# Replacements in a minibinder against a Coprobacter MmcQ/YjbR protein

The target was an MmcQ/YjbR family DNA-binding protein from Coprobacter, or possibly one domain of it. Its site combined aromatic side chains on strands and loops with several positively charged residues.

Target sequence: MTVEDLRDYCLSLPGVTEKMPWIGRKVYSGGLCFYICGKWFCFCDVDNFDFINIKLPSEMGEELRSEYDAVRPGWHMNKKYWNSIYPGRDLSDVRIKELIRISYDTVVASLPLKDRTGLMPQEST

Starting binder, 65 residues: PKMSPEARKKVEEILDKIENPDDVDDEELFELWVELYELMEEYVEENGSSSELYALLRRVRRYLR

A model of the two together, with the target as the first chain:
């Protein structure tokens, strides 16, 4: 998985925007963040693309961390919900994209109902 | 040389929030880490290492695991 693969997938999701909040700063200037309604669901460092950070339900994150070397507690985040996912290990790129979609859905589900209009998960998925 | 009282207060405020991540927005939590690293980098550039800085780094390290 490349940064471009990640970017293309995240931006394909409804209502997603991207930003590099620290461009020009001394630390983490390569930080690339994907937002839904002003909330992060996925971010990485384009200058040091070793892992991708996503927000998962706490029980799912615990199971994945116990099962996969590719899944670690979220770097500098609330480790109850955030996970660092390492491409090129024991998870396929397809599976990683599925986890990113779950992160998107997790963050959308946490939004106030009025902000979720038009973003609700489809029943057929 | 010791950190200024202003810088010390700012570092302590950041560490208190990092230690209580459930009370902080996800986006703010990461920004606090960025600010902390910038403050520590600036301190080292101006003053070198100190026992005060090492004590703060030890506190931070508990949250890197």
């Amino acid at each position: 998985m490349t940064v471009e693969d990640l970017r293309d997938y995240c931006l394909s999701l409804p209502g997603v925007t991207e930003k590099m909040p620290w461009i020009g700063r001394k630390v983490y200037s390569g930080g690339l963040c994907f937002y839904i309604c002003g909330k992060w669901f996925c971010f990485c460092d384009v200058d040091n693309f070793d892992f991708i950070n996503i927000k998962l339900p706490s029980e799912m994150g615990e199971e994945l961390r116990s099962e996969y070397d590719a899944v670690r507690p979220g770097w500098h985040m609330n480790k109850k919900y955030w996970n660092s996912i390492y491409p090129g290990r024991d998870l396929s790129d397809v599976r990683i994209k599925e986890l990113i979609r779950i992160s998107y859905d997790t963050v959308v589900a946490s939004l106030p109902l009025k902000d979720r209009t038009g973003l609700m998960p489809q029943e057929s998925t | 040389p010791k950190m200024s009282p202003e810088a010390r207060k700012k570092v302590e405020e950041i560490l208190d929030k990092i230690e209580n991540p459930d009370d902080v927005d996800d986006e703010e939590l990461f920004e606090l880490w960025v600010e902390l690293y910038e403050l520590m980098e600036e301190y080292v550039e101006e003053n070198g290492s100190s026992s005060e800085l090492y004590a703060l780094l030890r506190r931070v390290r508990r949250y890197l695991r």

The binder initially met this site mainly through helix 2. Nothing was measured in the laboratory: all structures and outcomes were computed.

## Trial 1: L to N at position 29, E to I at position 31, E to D at position 42

The design came out far behind the start in the prediction. Binder L29 had rested against target M77 and N78, while binder E31 and E42 had paired with target R25 and K26. Losing hydrophobic surface and charge may have hurt, but the variant could not be placed reliably.

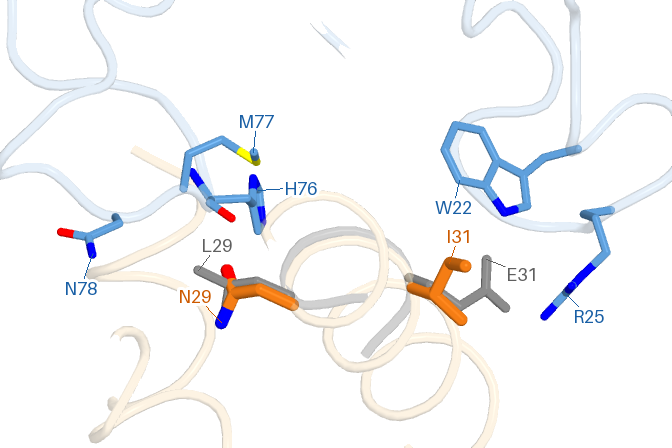
L to N at position 29 and E to I at position 31 (old gray, new orange), with target W22, R25 and M77 (blue). Only one of the repeated predictions is pictured each time, with dashes for its possible hydrogen bonds; only those that persist from model to model count as bonds in the text.

## Trial 2: E to D at position 27, F to I at position 30, Y to W at position 37

The predicted effect was strongly negative. Binder F30 had nestled among target W22, Y28, W40, F43, W75, H76 and M77. Binder E27 had paired with target K39, and binder Y37 had hydrogen-bonded to target H76. No dependable complex emerged to show which change mattered.

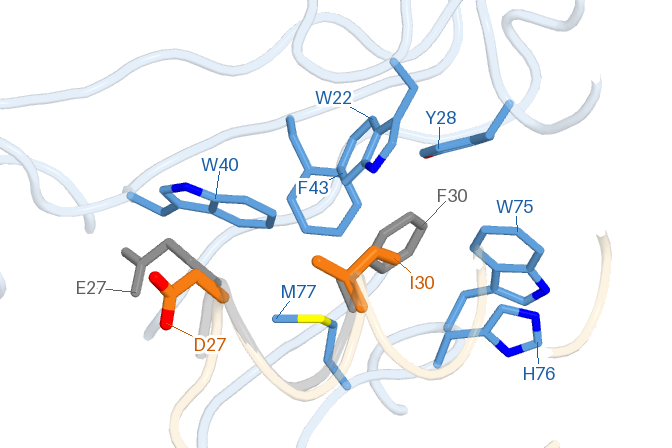
F to I at position 30 and E to D at position 27, with target W22, W40 and F43.

## Trial 3: D to S at position 26, L to M at position 29

This pair was predicted to bind far worse. Binder D26 had formed a salt bridge with target K55 and a hydrogen bond with target W82. Neutral serine cannot supply that bridge, a plausible cost, though the variant's placement was uncertain and methionine may have contributed.

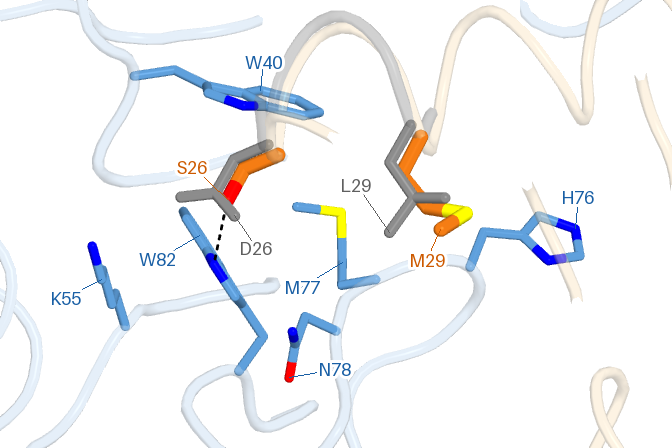
D to S at position 26 and L to M at position 29, with target K55, M77 and W82.

## Trial 4: E to S at position 35, L to P at position 64

The prediction hardly moved, and the start remained the running best. Serine, like glutamate, only grazed target R25. Proline in helix 3 gained packing and a backbone hydrogen bond with target K79, without evident benefit.

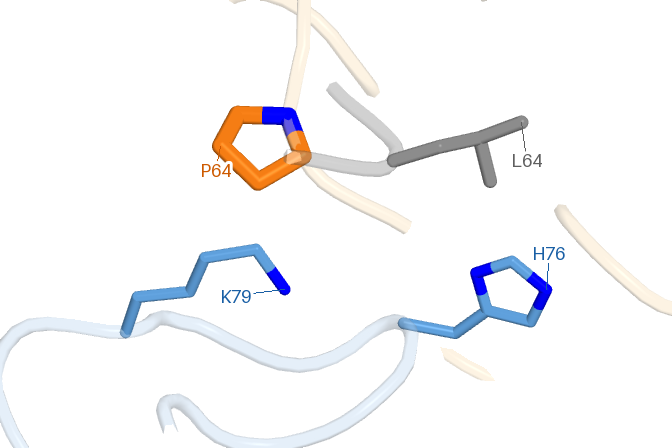
L to P at position 64, with target H76 and K79.

## Trial 5: E to F at position 38, E to R at position 41

The modelled interface deteriorated. Phenylalanine kept contact with target V27, but binder positions 31 and 38 both lost their salt bridges to target R25. Removing two acids and adding arginine probably suited this basic loop poorly.

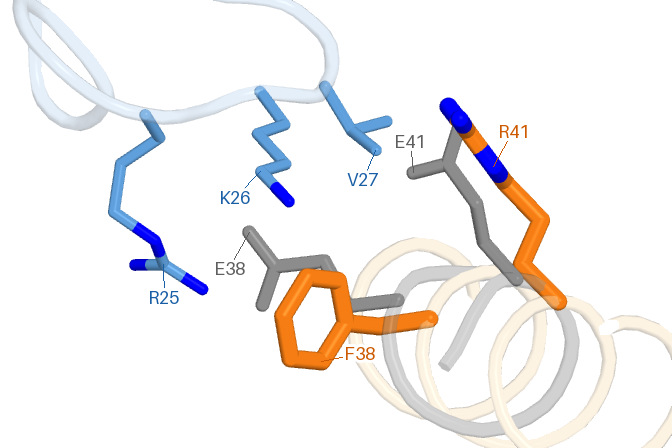
E to F at position 38 and E to R at position 41, with target R25, K26 and V27.

## Trial 6: R to K at position 62, L to A at position 64

This design came out ahead in the prediction and became the running best. Leucine had only brushed target H76, whereas alanine hydrogen-bonded to it through the binder backbone, perhaps because a smaller side chain allowed a closer approach. Lysine, lightly touching target K79, may also have helped.

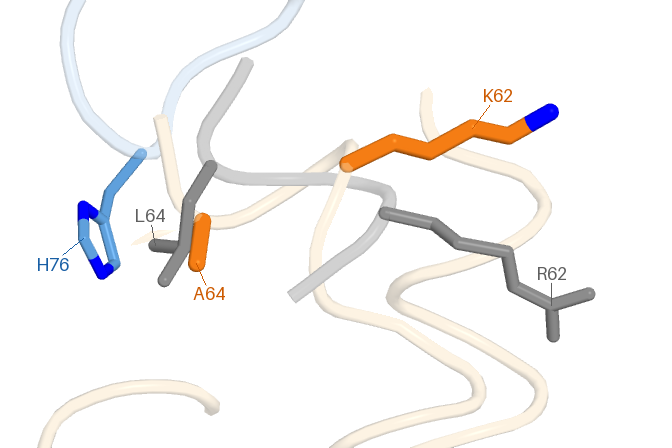
L to A at position 64 and R to K at position 62, with target H76.

## Trial 7: E to M at position 52, R to N at position 65

The modelled interface improved, and both replacements were kept. Position 52 had no lasting target contact. Position 65 gave up its backbone hydrogen bond to target K79, but binder A64 gained backbone bonds to target H76 and K79, suggesting a better-seated chain end.

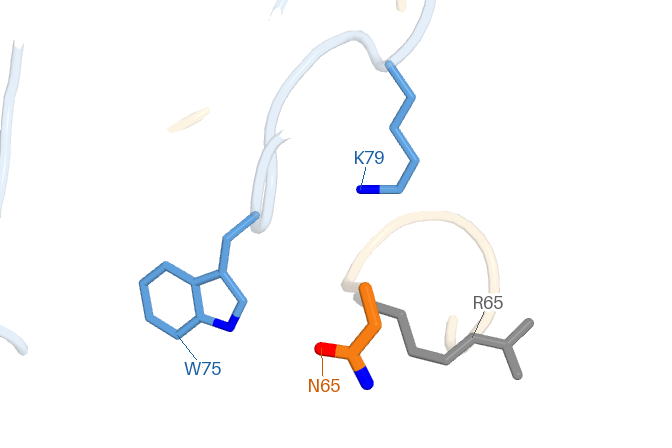
R to N at position 65, with target W75 and K79.

## Trial 8: A to S at position 64, N to K at position 65

The predicted effect was negative. Position 64 lost the two bonds it had just gained, although lysine's backbone now reached target K79. Serine favors helices less than alanine, which may have loosened the end of helix 3.

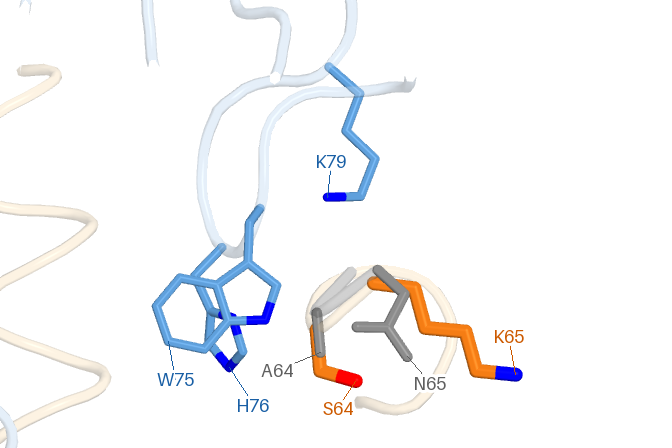
A to S at position 64 and N to K at position 65, with target H76 and K79.

## Trial 9: E to S at position 42, V to I at position 60

Predicted binding stayed about level, and neither replacement was kept. By now position 42 only skimmed target K26, with either side chain, and position 60 made no steady contact.

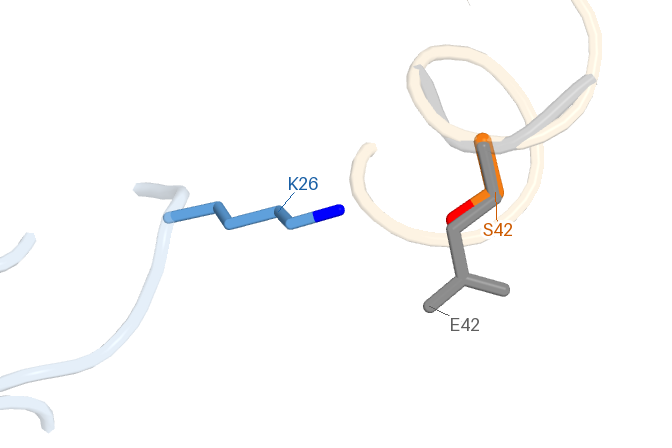
E to S at position 42, with target K26.

## Trial 10: A to T at position 7, M to I at position 40, E to K at position 41

The variant was predicted to bind worse. Lysine gained a hydrogen bond to the backbone of target K26, but binder A64 lost its packing against target H76. As in trial 5, positive charge here may have been unwelcome, though the other two replacements, outside the interface, could have affected the fold.

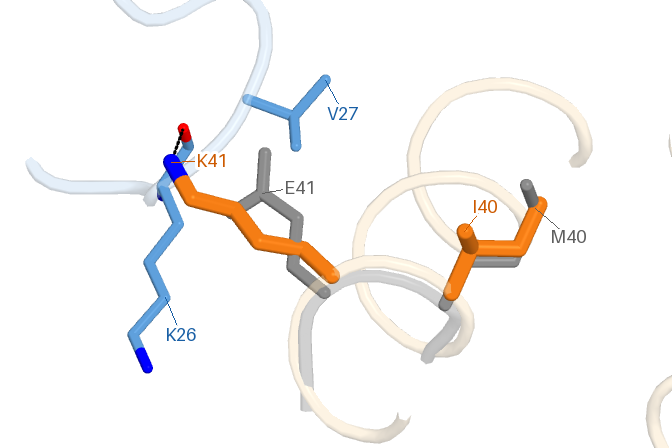
E to K at position 41 and M to I at position 40, with target K26 and V27.

## Trial 11: M to F at position 3, E to Q at position 35, S to M at position 49

The predicted effect was positive, and all three were carried forward. Loop positions 3 and 49 made no steady target contact, and position 35 still only grazed target R25. Binder W33 gained a hydrogen bond to the backbone of target H76, so the benefit may have been indirect.

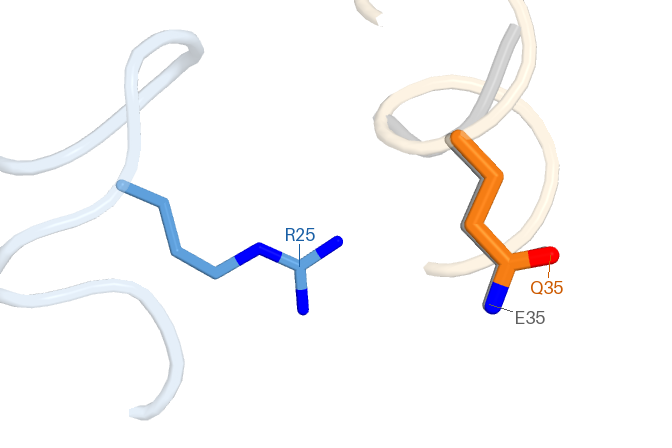
E to Q at position 35, with target R25.

## Trial 12: Y to W at position 63, A to Y at position 64

The pair fell far behind the running best in the prediction. Tryptophan preserved position 63's backbone bond to target K79; position 64 lost its own but still held target H76. Bulk may have crowded this helix end, though the contacts hardly explain so large a drop.

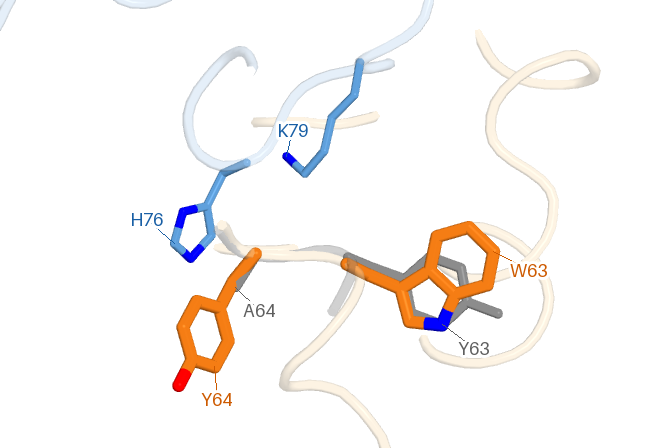
A to Y at position 64 and Y to W at position 63, with target H76 and K79.

## Trial 13: P to E at position 5, D to E at position 16

The prediction was essentially unchanged, so the running best stood. Neither helix 1 position engaged the target before or after.

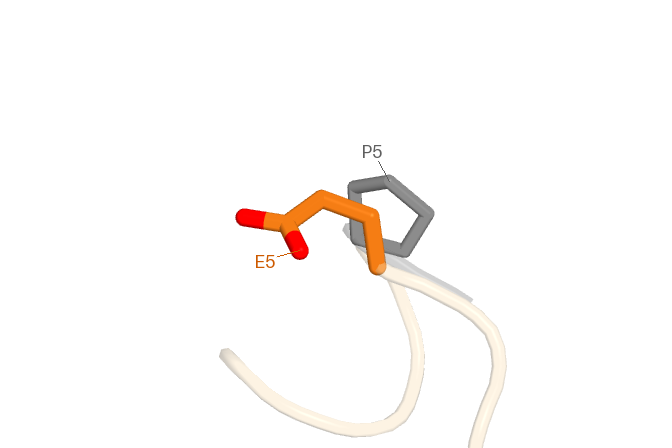
P to E at position 5, with no target residue nearby.

## Trial 14: L to R at position 29, F to Y at position 30

The modelled interface deteriorated sharply. Arginine lost leucine's packing against target M77 and N78, tyrosine lost target W75, and binder P21 and D22 released target N78. Either the new charge or the added hydroxyl could have disturbed this largely hydrophobic patch.

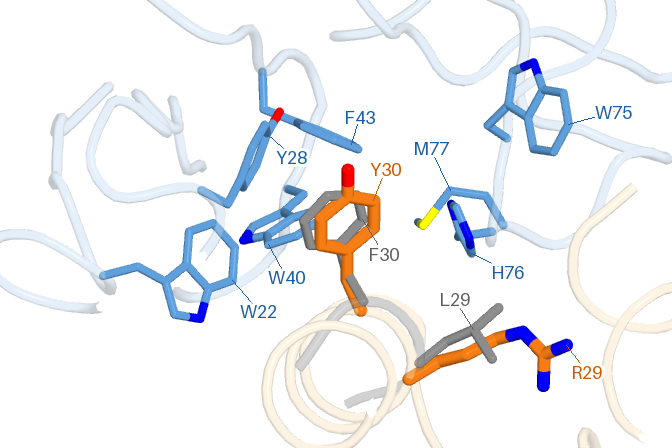
F to Y at position 30 and L to R at position 29, with target W75, H76 and M77.

## Trial 15: E to N at position 27, F to Y at position 30

This design was predicted to bind far worse. Asparagine hydrogen-bonded to the target backbone at G38 and W40 but lost the salt bridge to target K39, which binder D25 took over. Tyrosine again missed target W75, suggesting that its hydroxyl fitted poorly.

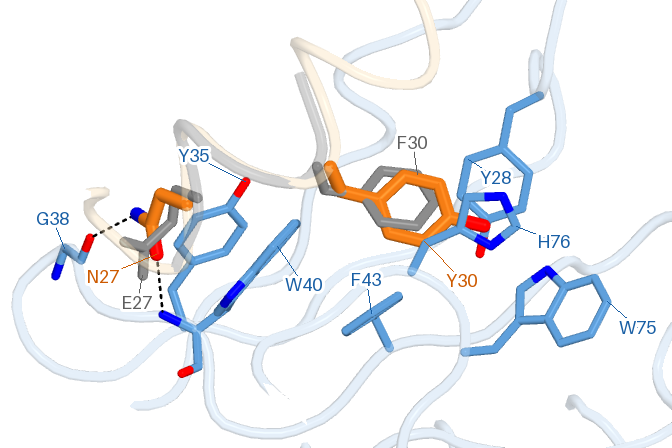
F to Y at position 30 and E to N at position 27, with target G38, W40 and W75.

## Trial 16: F to V at position 30, E to W at position 41

The variant came out behind in the prediction. Valine no longer reached target W75, H76 or M77, probably leaving the aromatic pocket underfilled. Tryptophan's new packing against target K26 apparently could not compensate.

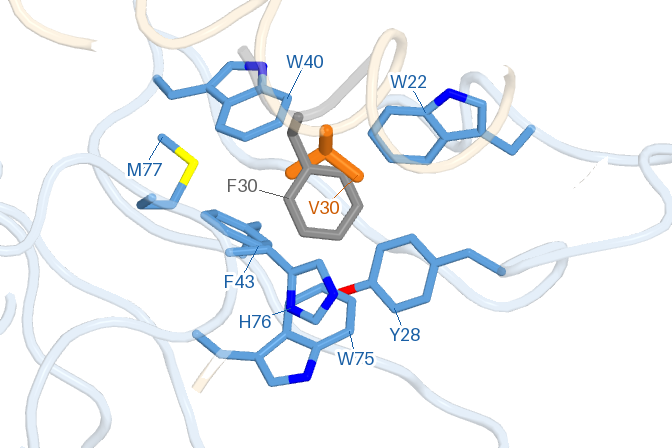
F to V at position 30, with target W75, H76 and M77.

## Trial 17: P to G at position 5, E to K at position 46

The predicted effect was about neutral, and neither replacement was retained. Both positions lacked steady target contacts, which may explain why even a charge reversal was tolerated.

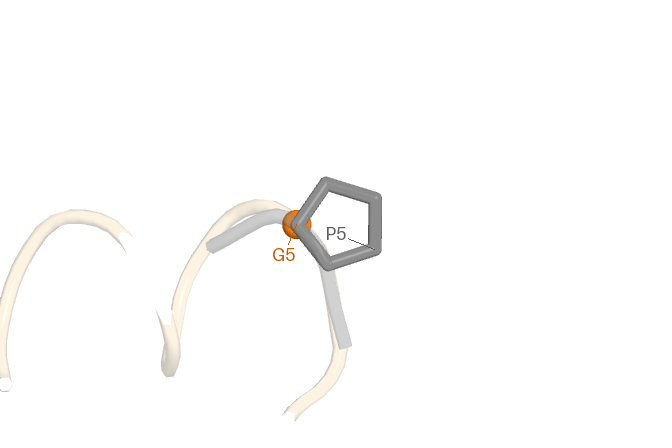
P to G at position 5, with no target residue nearby.

## Trial 18: D to G at position 22, F to V at position 30

The modelled interface deteriorated greatly. Glycine lost aspartate's hydrogen bond to target N78, valine missed target W75 and H76, and binder E27 left target K39. Weakening the loop contact and the pocket together may have shifted the binder.

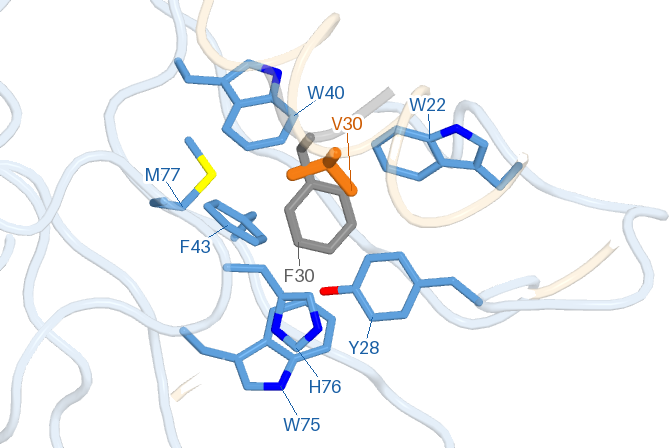
F to V at position 30, with target W40, W75 and H76.

## Trial 19: F to N at position 30, W to Y at position 33, E to Q at position 38

The predicted effect was heavily negative. The replacements made the pocket residue polar, shrank the ring that had held target H76, and neutralized a partner of target R25. Any could have contributed, and the modelled arrangement was too uncertain to interpret.

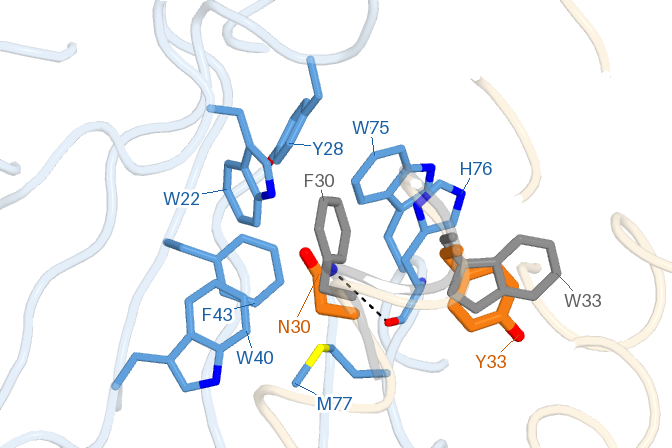
F to N at position 30 and W to Y at position 33, with target W40, F43 and H76.

## What this target wants from a binder

The overall best came from trial 11 and included the replacements from trials 6 and 7. It was predicted to bind far better than the start, with a confidently modelled interface.

Final sequence: PKFSPEARKKVEEILDKIENPDDVDDEELFELWVQLYELMEEYVEENGMSSMLYALLRRVRKYAN

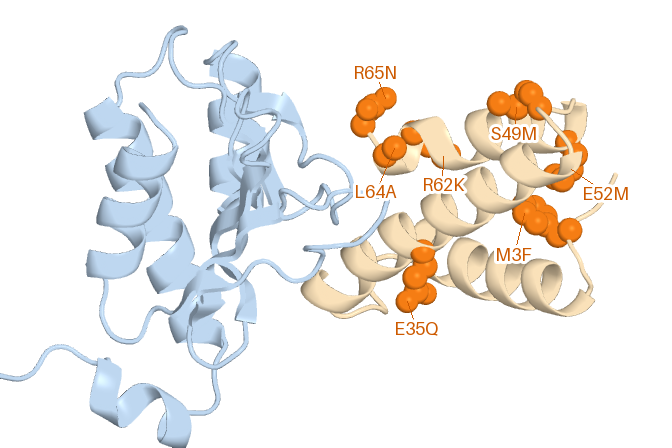
The final complex, with the target pale blue, the binder pale orange and side chains differing from the start as orange spheres.

The predictions favored phenylalanine at binder position 30 in the aromatic pocket, supported by hydrophobic L29 and V34 and aromatic W33 and Y37. Around these, they favored acids at binder positions 26, 27, 31 and 38, facing target K55, K39 and R25. They also favored keeping binder D22 beside target N78, and a small alanine at binder position 64, whose backbone bonded to target H76 and K79.

Designs fared worse in the predictions when they replaced binder F30, removed those acids, or carried positive charge at position 41 or added bulk at positions 63 and 64. Because every trial combined replacements, each single-position preference remains an inference.